Scientist: This site mixes two kinds of surface. An exposed tryptophan sits among aliphatic neighbours, while arginines and acids crowd close by. How does one binder bury the greasy part without stranding the charges? The target is a Calpain_III domain-containing protein from Spiruromorpha, and the binder is an antibody Fv.

Target: MMLSANSEGCCHYNVDRLIIPSENIAKHLYWKPDHLAPAHSELSHLTLFPGQHKFITIKLRPFNGTTFFALNRYAERDYTMAIYHSNSFEEENTCNLDEMDEWIPVFMYPAMPTVDYLQKESLGPGTYKLRFGNEQAWIRPVTVYYRIRLLNGNGEEVPYEIIT

Starting binder: VH: EVKLVESGGGLVQPGGSRKLSCAASGFTFSDYDMAWVRQAPGKGPEWVAFILEDGDDKYYADTVTGRFTISRENAKNTLYLEMSSLRSEDTAMYYCARIDDYISNTGVLSYWGQGTSVTVSS VL: DVVMTQTPLSLPVSLGDQASISCRSSQSHLNGIGINFVHWYLQKPGQSPKLLIYKNSNRDSGVPDRFSGSGSGTDFTLKISRVEAEDLGVYFCSQASVGRMTFGGGTKLEIK

Computed backbone of the complex, before any changes:
Amino acid sequence: MMLSANSEGCCHYNVDRLIIPSENIAKHLYWKPDHLAPAHSELSHLTLFPGQHKFITIKLRPFNGTTFFALNRYAERDYTMAIYHSNSFEEENTCNLDEMDEWIPVFMYPAMPTVDYLQKESLGPGTYKLRFGNEQAWIRPVTVYYRIRLLNGNGEEVPYEIIT
Amino acid sequence: EVKLVESGGGLVQPGGSRKLSCAASGFTFSDYDMAWVRQAPGKGPEWVAFILEDGDDKYYADTVTGRFTISRENAKNTLYLEMSSLRSEDTAMYYCARIDDYISNTGVLSYWGQGTSVTVSS
Amino acid sequence: DVVMTQTPLSLPVSLGDQASISCRSSQSHLNGIGINFVHWYLQKPGQSPKLLIYKNSNRDSGVPDRFSGSGSGTDFTLKISRVEAEDLGVYFCSQASVGRMTFGGGTKLEIK
Repeated sequence: MMLSANSEGCCHYNVDRLIIPSENIAKHLYWKPDHLAPAHSELSHLTLFPGQHKFITIKLRPFNGTTFFALNRYAERDYTMAIYHSNSFEEENTCNLDEMDEWIPVFMYPAMPTVDYLQKESLGPGTYKLRFGNEQAWIRPVTVYYRIRLLNGNGEEVPYEIIT
Repeated sequence: EVKLVESGGGLVQPGGSRKLSCAASGFTFSDYDMAWVRQAPGKGPEWVAFILEDGDDKYYADTVTGRFTISRENAKNTLYLEMSSLRSEDTAMYYCARIDDYISNTGVLSYWGQGTSVTVSS
Repeated sequence: DVVMTQTPLSLPVSLGDQASISCRSSQSHLNGIGINFVHWYLQKPGQSPKLLIYKNSNRDSGVPDRFSGSGSGTDFTLKISRVEAEDLGVYFCSQASVGRMTFGGGTKLEIK
């Protein structure tokens, strides 16, 4: 299935943006669906308790041409996300985040009323670690729904592995 | 206008019990998490307990765990704090507070009641 | 067990002065991320606390723009550009994390 690039086909988060502006909004004043956004049949999910973070490891094998990360996300509360990269495929070189490059540094991302979409040109082959977190939270967990695909310039999936 | 009115305080002997109430009006009570916070004379506030909007999830400070119980009746727009095995260290003004940070989840107490005084003295 | 330390404990001022109140958290980070939020409350004499600034720098509705909050990491500051009589009282900072909330001991803003 071709990736739909409704947000202009690029990641619309600036890596230099360190603070996401947010107002203290009471539950009844923000837009809330009377129904949850339809779960895409392929959305995975993670639940993050306060202070918790979790990783999804993605190994992207060499492939001719440009490769793009295509990410769908949904959450009812704010969450954090970062993406780290290393040219290495070996677990001993990618177990410690200090030995990986921050491709997308940690930002707090706002809750969204519907599943969002973002796409970003990859840094090439290697190991990527997608980090979701709930570090700012004090009492409520957040469940982040997501779908990760890696695509070539024609919108076709390239060989990759997701390891948790 | 949001209004929170505490009641049920007073003088209690050590080891005694008390039940505080907080009547809420001016907002949809069942949409909000709620808190009890106390303040001893001349001291900063101290968090006591939190209860989520549905009443099922409750959190307590270490200083009160096992002795205090937070509860709510959403149909009556009322928050409660049941206190037992009271000690002199529990002497304080007790405030009911509304939590307005569902999305950001950072512990903002947007509205406080006027408080009800509890004095534990023999 | 996060401790919020406020300085000074008492801040005597003349009306029209600038005032600066500091709040320091004993917790330097949450898992190395460095995203911390501090909230500020004002308790006027004889009243309960009222929210003033939330999430470091956002003024609550109706709070005059002479109040500003700043800071990150473990160090946070509340500033009042021109103190007025209605600003007198005790200021408290707070933070919350992992099922707990703690407050500073307070800074009393009072007339010299």

Colleague: These are all in silico results: a model computes both the structures and the outcomes, and nothing here is measured. Residues are counted sequentially along each chain. In the starting model, heavy F50 and light A96 and M101 cover the target's W138, heavy D33 forms a salt bridge with the target's R140, and light I33 and F37 fill a greasy patch around the target's V106 and M108.

Scientist: The first variant carries heavy G107→T in CDR-H3 and light I35→T in CDR-L1. What happens?

Colleague: It is predicted to impair binding severely, so the best design so far stays as it is. G107 only grazes the target's W138, and I35 sits lightly against T80 and Q136. The model settles on no reliable pose for the variant, so the contacts can't say which mutation hurts. Threonine at 35 is more polar than isoleucine, which may suit this patch less.

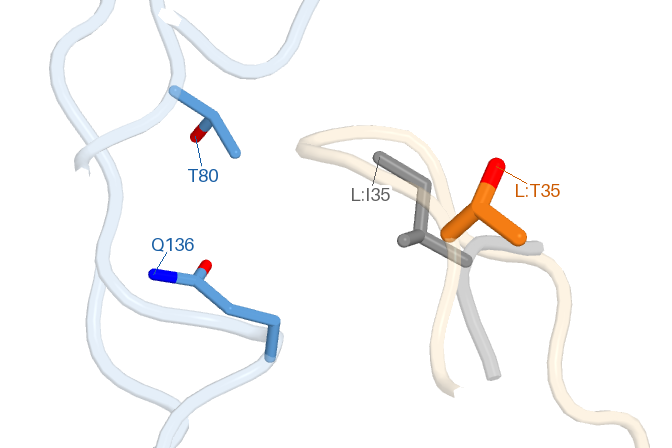
Light I35→T, with the old side chain in gray, the new one in orange and the target's T80 and Q136 in blue, the variant laid onto the earlier design's pose. In every panel, a dashed line is a polar contact in that particular model; the discussion ignores those that don't recur across predictions.

Scientist: Next, two CDR-H3 mutations from the same starting point: heavy D100→Q and heavy I103→K.

Colleague: Predicted binding hardly changes, and neither mutation is kept. D100 loses its backbone hydrogen bond to the target's N24, and I103 gives up its packing on Y30. K103 still pairs backbone to backbone with the target's D78, a contact that doesn't depend on the side chain. As the pose shifts, heavy E53 swaps a salt bridge with the target's K27 for one with R140, so losses and gains may roughly cancel.

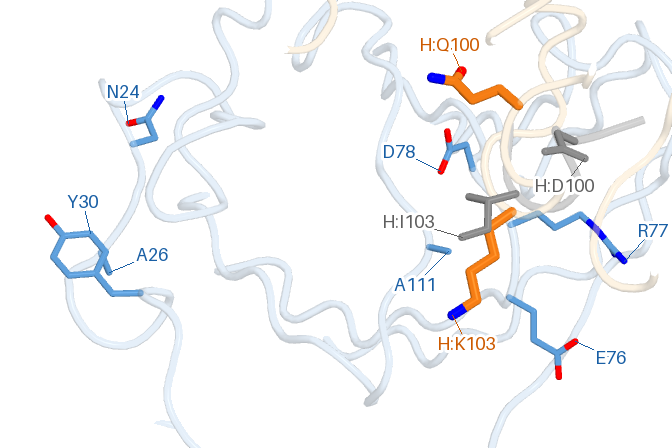
Heavy I103→K and D100→Q, near the target's N24, Y30 and D78.

Scientist: What about heavy F50→E in CDR-H2 with heavy G107→I in CDR-H3?

Colleague: This variant is predicted to impair binding by a wide margin, and the best design so far is unchanged. F50 lies on the target's W138 and I139. Glutamate offers no aromatic ring there, a plausible part of the loss, but the new pose is too uncertain to read and G107 changes too.

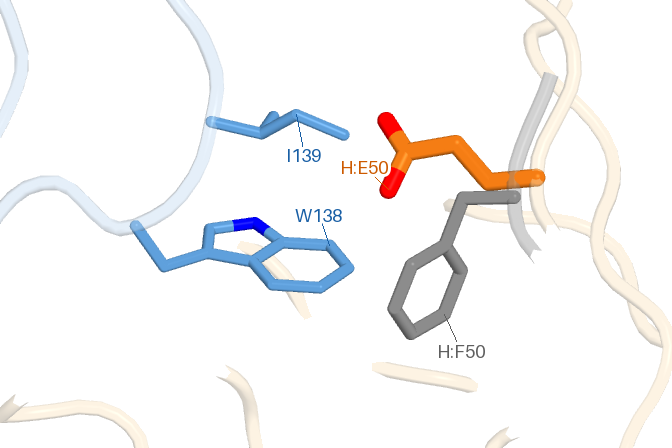
Heavy F50→E beside the target's W138 and I139, laid onto the earlier design's pose.

Scientist: And heavy D33→Y in CDR-H1 with light A96→Y in CDR-L3?

Colleague: Again binding is predicted to be far weaker, and both mutations are dropped. D33 holds the salt bridge with the target's R140, while A96 is a small residue against W138. Tyrosine has no negative charge to offer the arginine, which probably matters. No dependable pose emerges to separate that from the added bulk at 96.

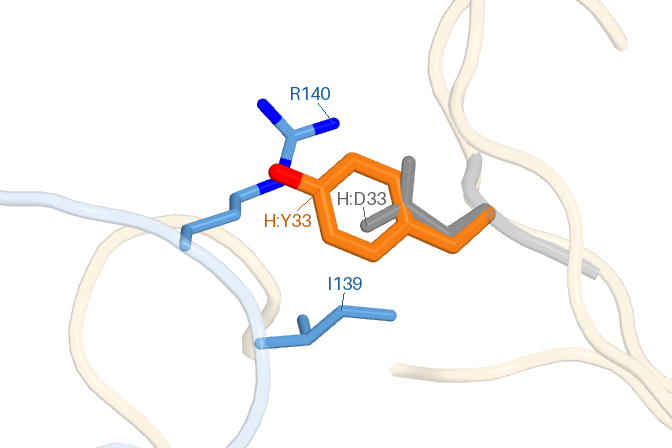
Heavy D33→Y near the target's I139 and R140, laid onto the earlier design's pose.

Scientist: Now the light chain alone: framework Y54→F and CDR-L3 G99→V.

Colleague: The model sees next to no difference in binding, so neither is carried forward. F54 loses Y54's packing on the target's N24. V99 keeps the backbone pairing with W138 and adds packing on I139. Light K55 also gains a salt bridge with the target's D78, while heavy E53 loses its partner K27. The exchange looks close to even.

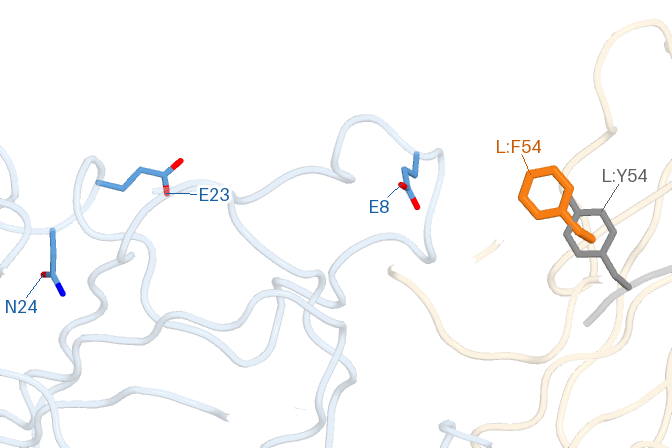
Light Y54→F, with the target's E8, E23 and N24.

Scientist: Try heavy Y102→Q in CDR-H3 together with light I33→R in CDR-L1.

Colleague: Binding is predicted to be impaired, and the best design so far stands. Y102 packs on the target's K27 and Y30, and I33 on V106 and R131. Putting an arginine beside R131 brings like charges together, a likely cost. The variant's own contacts can't be trusted, though, so the share owed to Y102→Q is unknown.

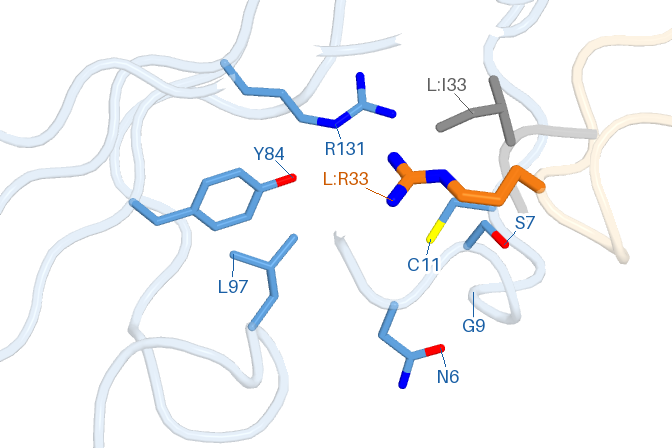
Light I33→R, with the target's Y84, L97 and R131 among the residues drawn.

Scientist: Does light I33→Y fare differently, paired with light K55→V in CDR-L2?

Colleague: No, this variant too is predicted to impair binding, and it is set aside. Tyrosine avoids the charge problem but is much larger than isoleucine, which may not suit the spot by V106 and R131. K55→V also removes a side chain that can hydrogen-bond, here to the target's S22. The model gives no firm pose to weigh the two.

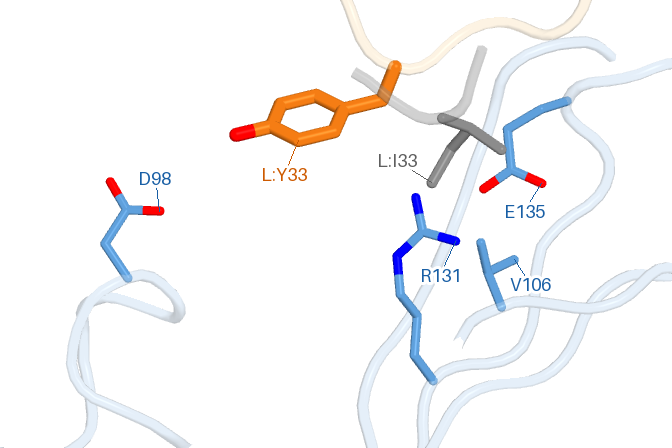
Light I33→Y near the target's D98, V106, R131 and E135, laid onto the earlier design's pose.

Scientist: Three at once: heavy D33→W, heavy N105→I in CDR-H3 and light R100→F in CDR-L3.

Colleague: Predicted binding gets worse, so all three are rejected. D33 again loses the charge that pairs with R140. N105's side chain hydrogen-bonds to the target's backbone at I139 and R140, which isoleucine cannot do. Either loss could contribute; R100 merely skims W138. With no confident placement, the blame can't be divided.

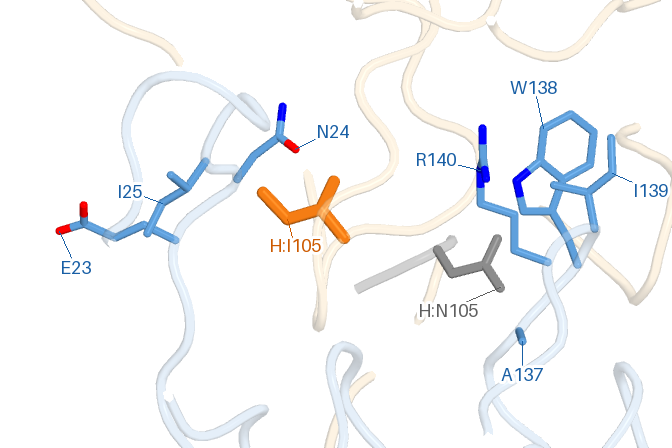
Heavy N105→I near the target's A137, W138, I139 and R140, laid onto the earlier design's pose.

Scientist: Back to the CDR-H3 tip, with heavy I103→R and heavy S104→H.

Colleague: Binding is predicted to stay about level, and the mutations are not adopted. R103 keeps the backbone pairing with D78 and now packs on the target's A111 instead of Y30. H104 gains a hydrogen bond to D78. Against that, heavy E53 and Y102 both lose K27 as the pose shifts, which may offset the gains.

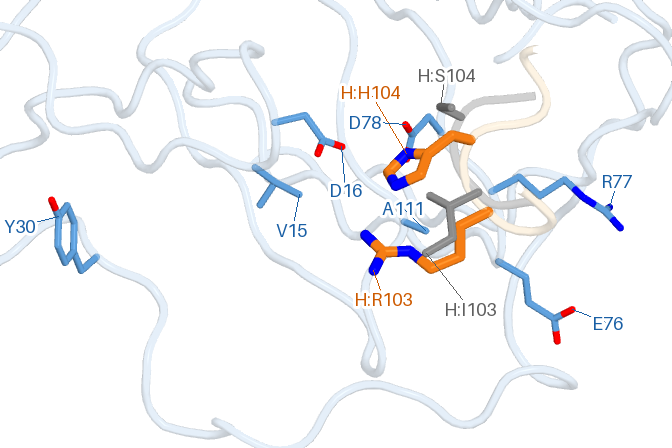
Heavy I103→R and S104→H around the target's Y30, E76, R77, D78 and A111.

Scientist: Next comes heavy L52→K in CDR-H2, heavy N105→D and light I33→V.

Colleague: This variant is predicted to improve binding, and all three mutations carry forward. D105 keeps N105's backbone pairing with W138 and its side-chain hydrogen bonds to the target's backbone, now adding a negative charge near R140. That may help, whereas K52 sits close to R140 with like charge. V33 stays greasy and packs on V106 and E135. The pose also moves, bringing heavy W47 onto W138, so no single mutation earns the credit.

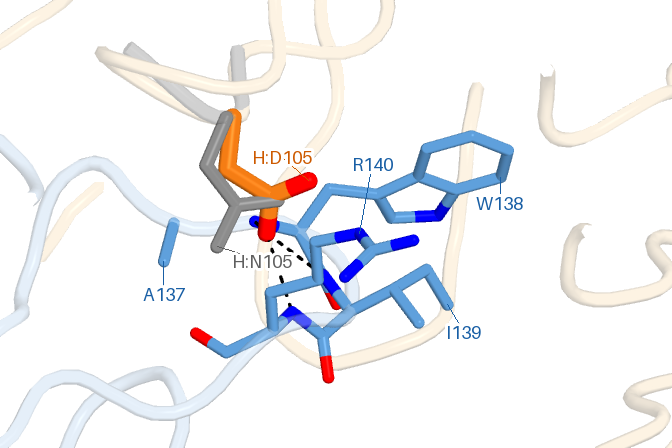
Heavy N105→D near the target's A137, W138, I139 and R140, with the old binder laid onto the new pose.

Scientist: From that new best, heavy T106→P in CDR-H3 and light F37→N in CDR-L1?

Colleague: Binding is predicted to collapse, and the best design so far keeps T106 and F37. F37 packs on the target's M108 and Q136. Asparagine is smaller and polar, so it probably serves M108 poorly. T106 makes only slight contact with Q136, and the variant's pose is too unsure to assess the proline.

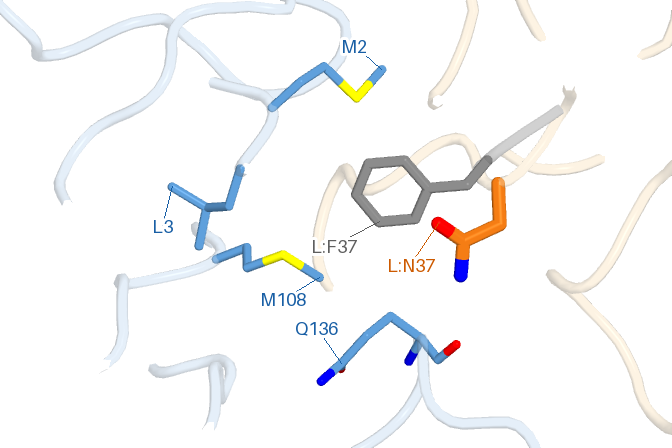
Light F37→N with the target's M2, L3, M108 and Q136, laid onto the earlier design's pose.

Scientist: Heavy I103→P and light M101→L, then.

Colleague: Together they are predicted to improve binding, and both are kept. P103 preserves the backbone pairing with D78 and packs on the target's R77, D78 and A111, where I103 had only the pairing. L101 still covers W138, one greasy side chain for another. Heavy D101 and Y102 pick up hydrogen bonds as well, so the better fit around 103 is a likely but unproven reason.

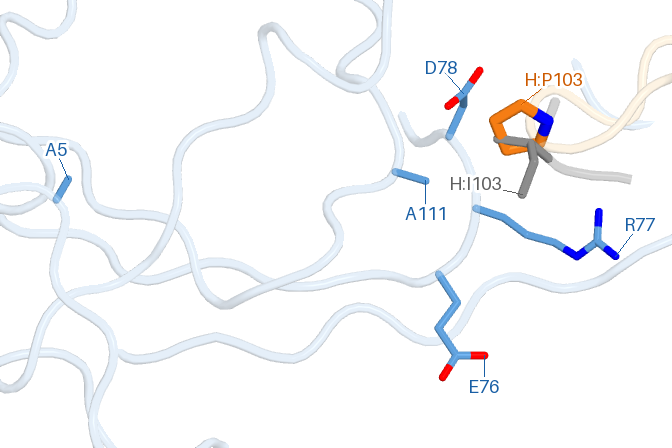
Heavy I103→P with the target's A5, E76, R77, D78 and A111.

Scientist: Now heavy F50→R, the position seen earlier with glutamate, plus light F37→I.

Colleague: This pair is also predicted to improve binding, and it joins the best design so far. R50 still packs on W138 and I139, though it lies near R140 with like charge. I37 stays on M108 and Q136, so the patch remains greasy. Charge alone doesn't explain why arginine fares better than glutamate at 50, and each was tested with a different partner.

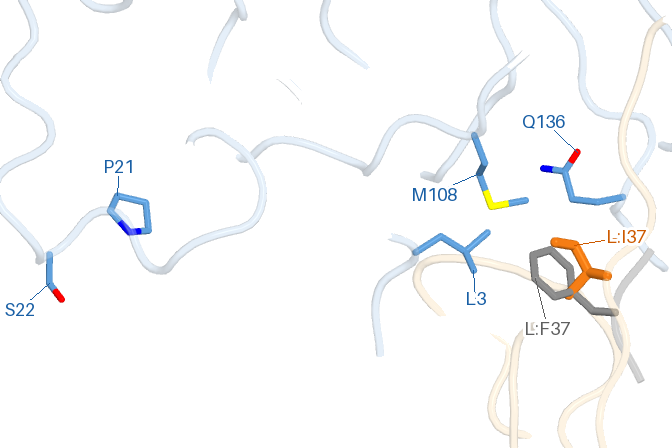
Light F37→I with the target's L3, P21, S22, M108 and Q136.

Scientist: Three more: heavy E53→D in CDR-H2, heavy P103→Y and light V33→I.

Colleague: Binding is predicted to be impaired, and none is retained. E53 has a salt bridge with R140; the shorter aspartate loses it, a reasonable suspect. Y103 keeps the D78 pairing but packs on A111 instead. I33 actually gains contacts, with L97 and R131. Heavy D101 meanwhile loses its own salt bridge with R140 and ends up near D78, acid against acid.

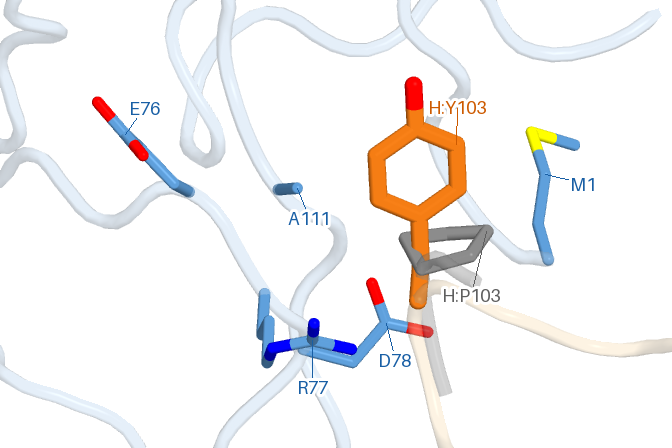
Heavy P103→Y with the target's M1, E76, R77, D78 and A111.

Scientist: Does heavy P103→Y do any better beside heavy S104→K?

Colleague: It is predicted to impair binding far more, and the best design so far holds. K104 does form a salt bridge with D78, so the new contact there can't explain the result. Heavy D101 again loses R140, and T106 loses Q136. Those losses may outweigh the gain, but the two mutations aren't separated.

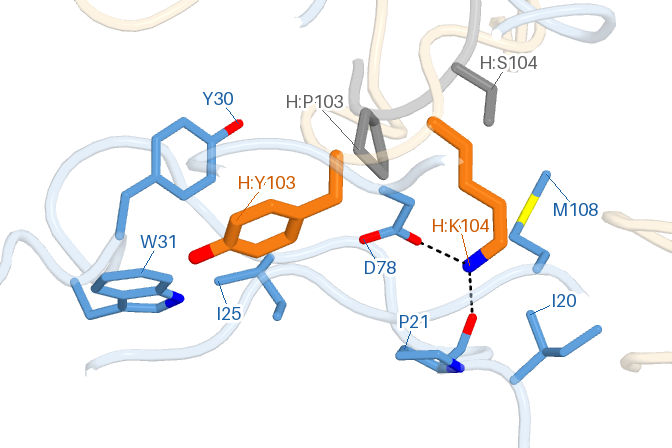
Heavy P103→Y and S104→K, with the target's Y30, W31, D78 and M108 among the residues drawn.

Scientist: And heavy D33→P with heavy P103→S?

Colleague: Predicted binding is worse, and both are discarded. P33 has no charge for R140 and only brushes it, which probably costs something. S103 keeps the backbone pairing and adds a side-chain hydrogen bond to D78, yet that doesn't rescue the variant. Heavy K52 also loses its packing on I139.

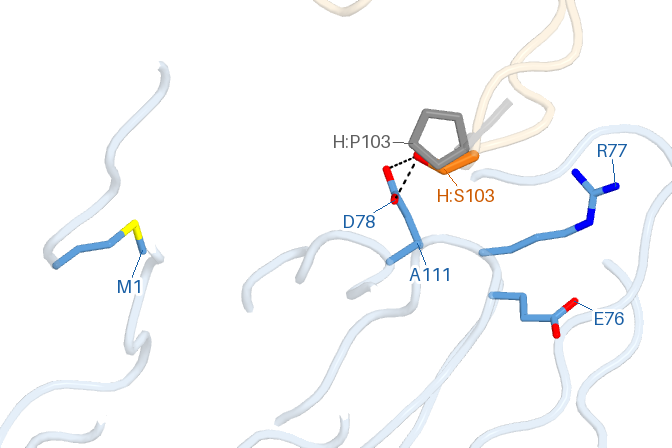
Heavy P103→S with the target's M1, E76, R77, D78 and A111.

Scientist: So which design ends up on top, and what is its sequence?

Colleague: The variant that added heavy F50→R and light F37→I, on top of the earlier kept mutations. It is predicted to bind far better than the start.

Final binder: VH: EVKLVESGGGLVQPGGSRKLSCAASGFTFSDYDMAWVRQAPGKGPEWVARIKEDGDDKYYADTVTGRFTISRENAKNTLYLEMSSLRSEDTAMYYCARIDDYPSDTGVLSYWGQGTSVTVSS VL: DVVMTQTPLSLPVSLGDQASISCRSSQSHLNGVGINIVHWYLQKPGQSPKLLIYKNSNRDSGVPDRFSGSGSGTDFTLKISRVEAEDLGVYFCSQASVGRLTFGGGTKLEIK

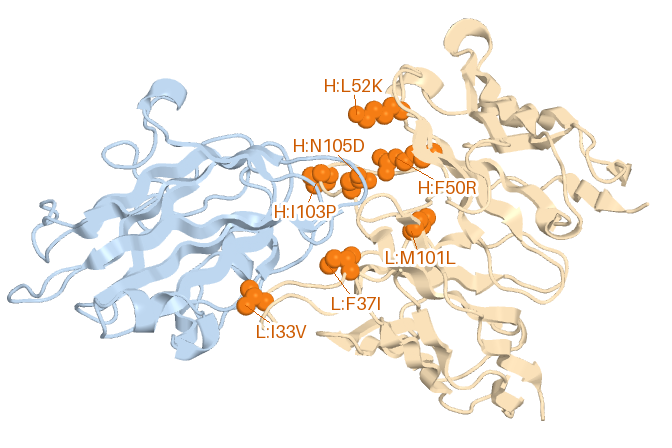
The whole final complex, with the target in pale blue, the binder in pale orange and the side chains that differ from the start as orange spheres.

Scientist: What does this target want from a binder, then?

Colleague: The predictions favor acids around the target's R140. Heavy D33, E53 and D101 all form salt bridges with it in the final model, which may help it tolerate R50 and K52 nearby. Every variant replacing D33 is predicted to be worse, though always with other mutations present. At heavy 105, a side chain that hydrogen-bonds to the target's backbone looks useful: aspartate appears in an improved variant, isoleucine in an impaired one.

Around W138, the predictions favor close cover: heavy R50 and I99, with light A96 and L101. Keep light 33 and 37 greasy, and 33 compact: valine and isoleucine appear in the improved variants, while arginine or tyrosine at 33 and asparagine at 37 appear in impaired ones. Isoleucine at 33 also features in an impaired variant, but with two other mutations.

At heavy 103, the backbone pairing with D78 survives every side chain whose pose can be read, so it can't account for the differences. Proline is the favored choice; lysine and arginine come out neutral, tyrosine and serine worse, always in company. Light K55 is worth keeping for its salt bridge with D78. Be wary of changing heavy T106 or G107, since each variant that does so is predicted to be far worse, for reasons the contacts don't reveal.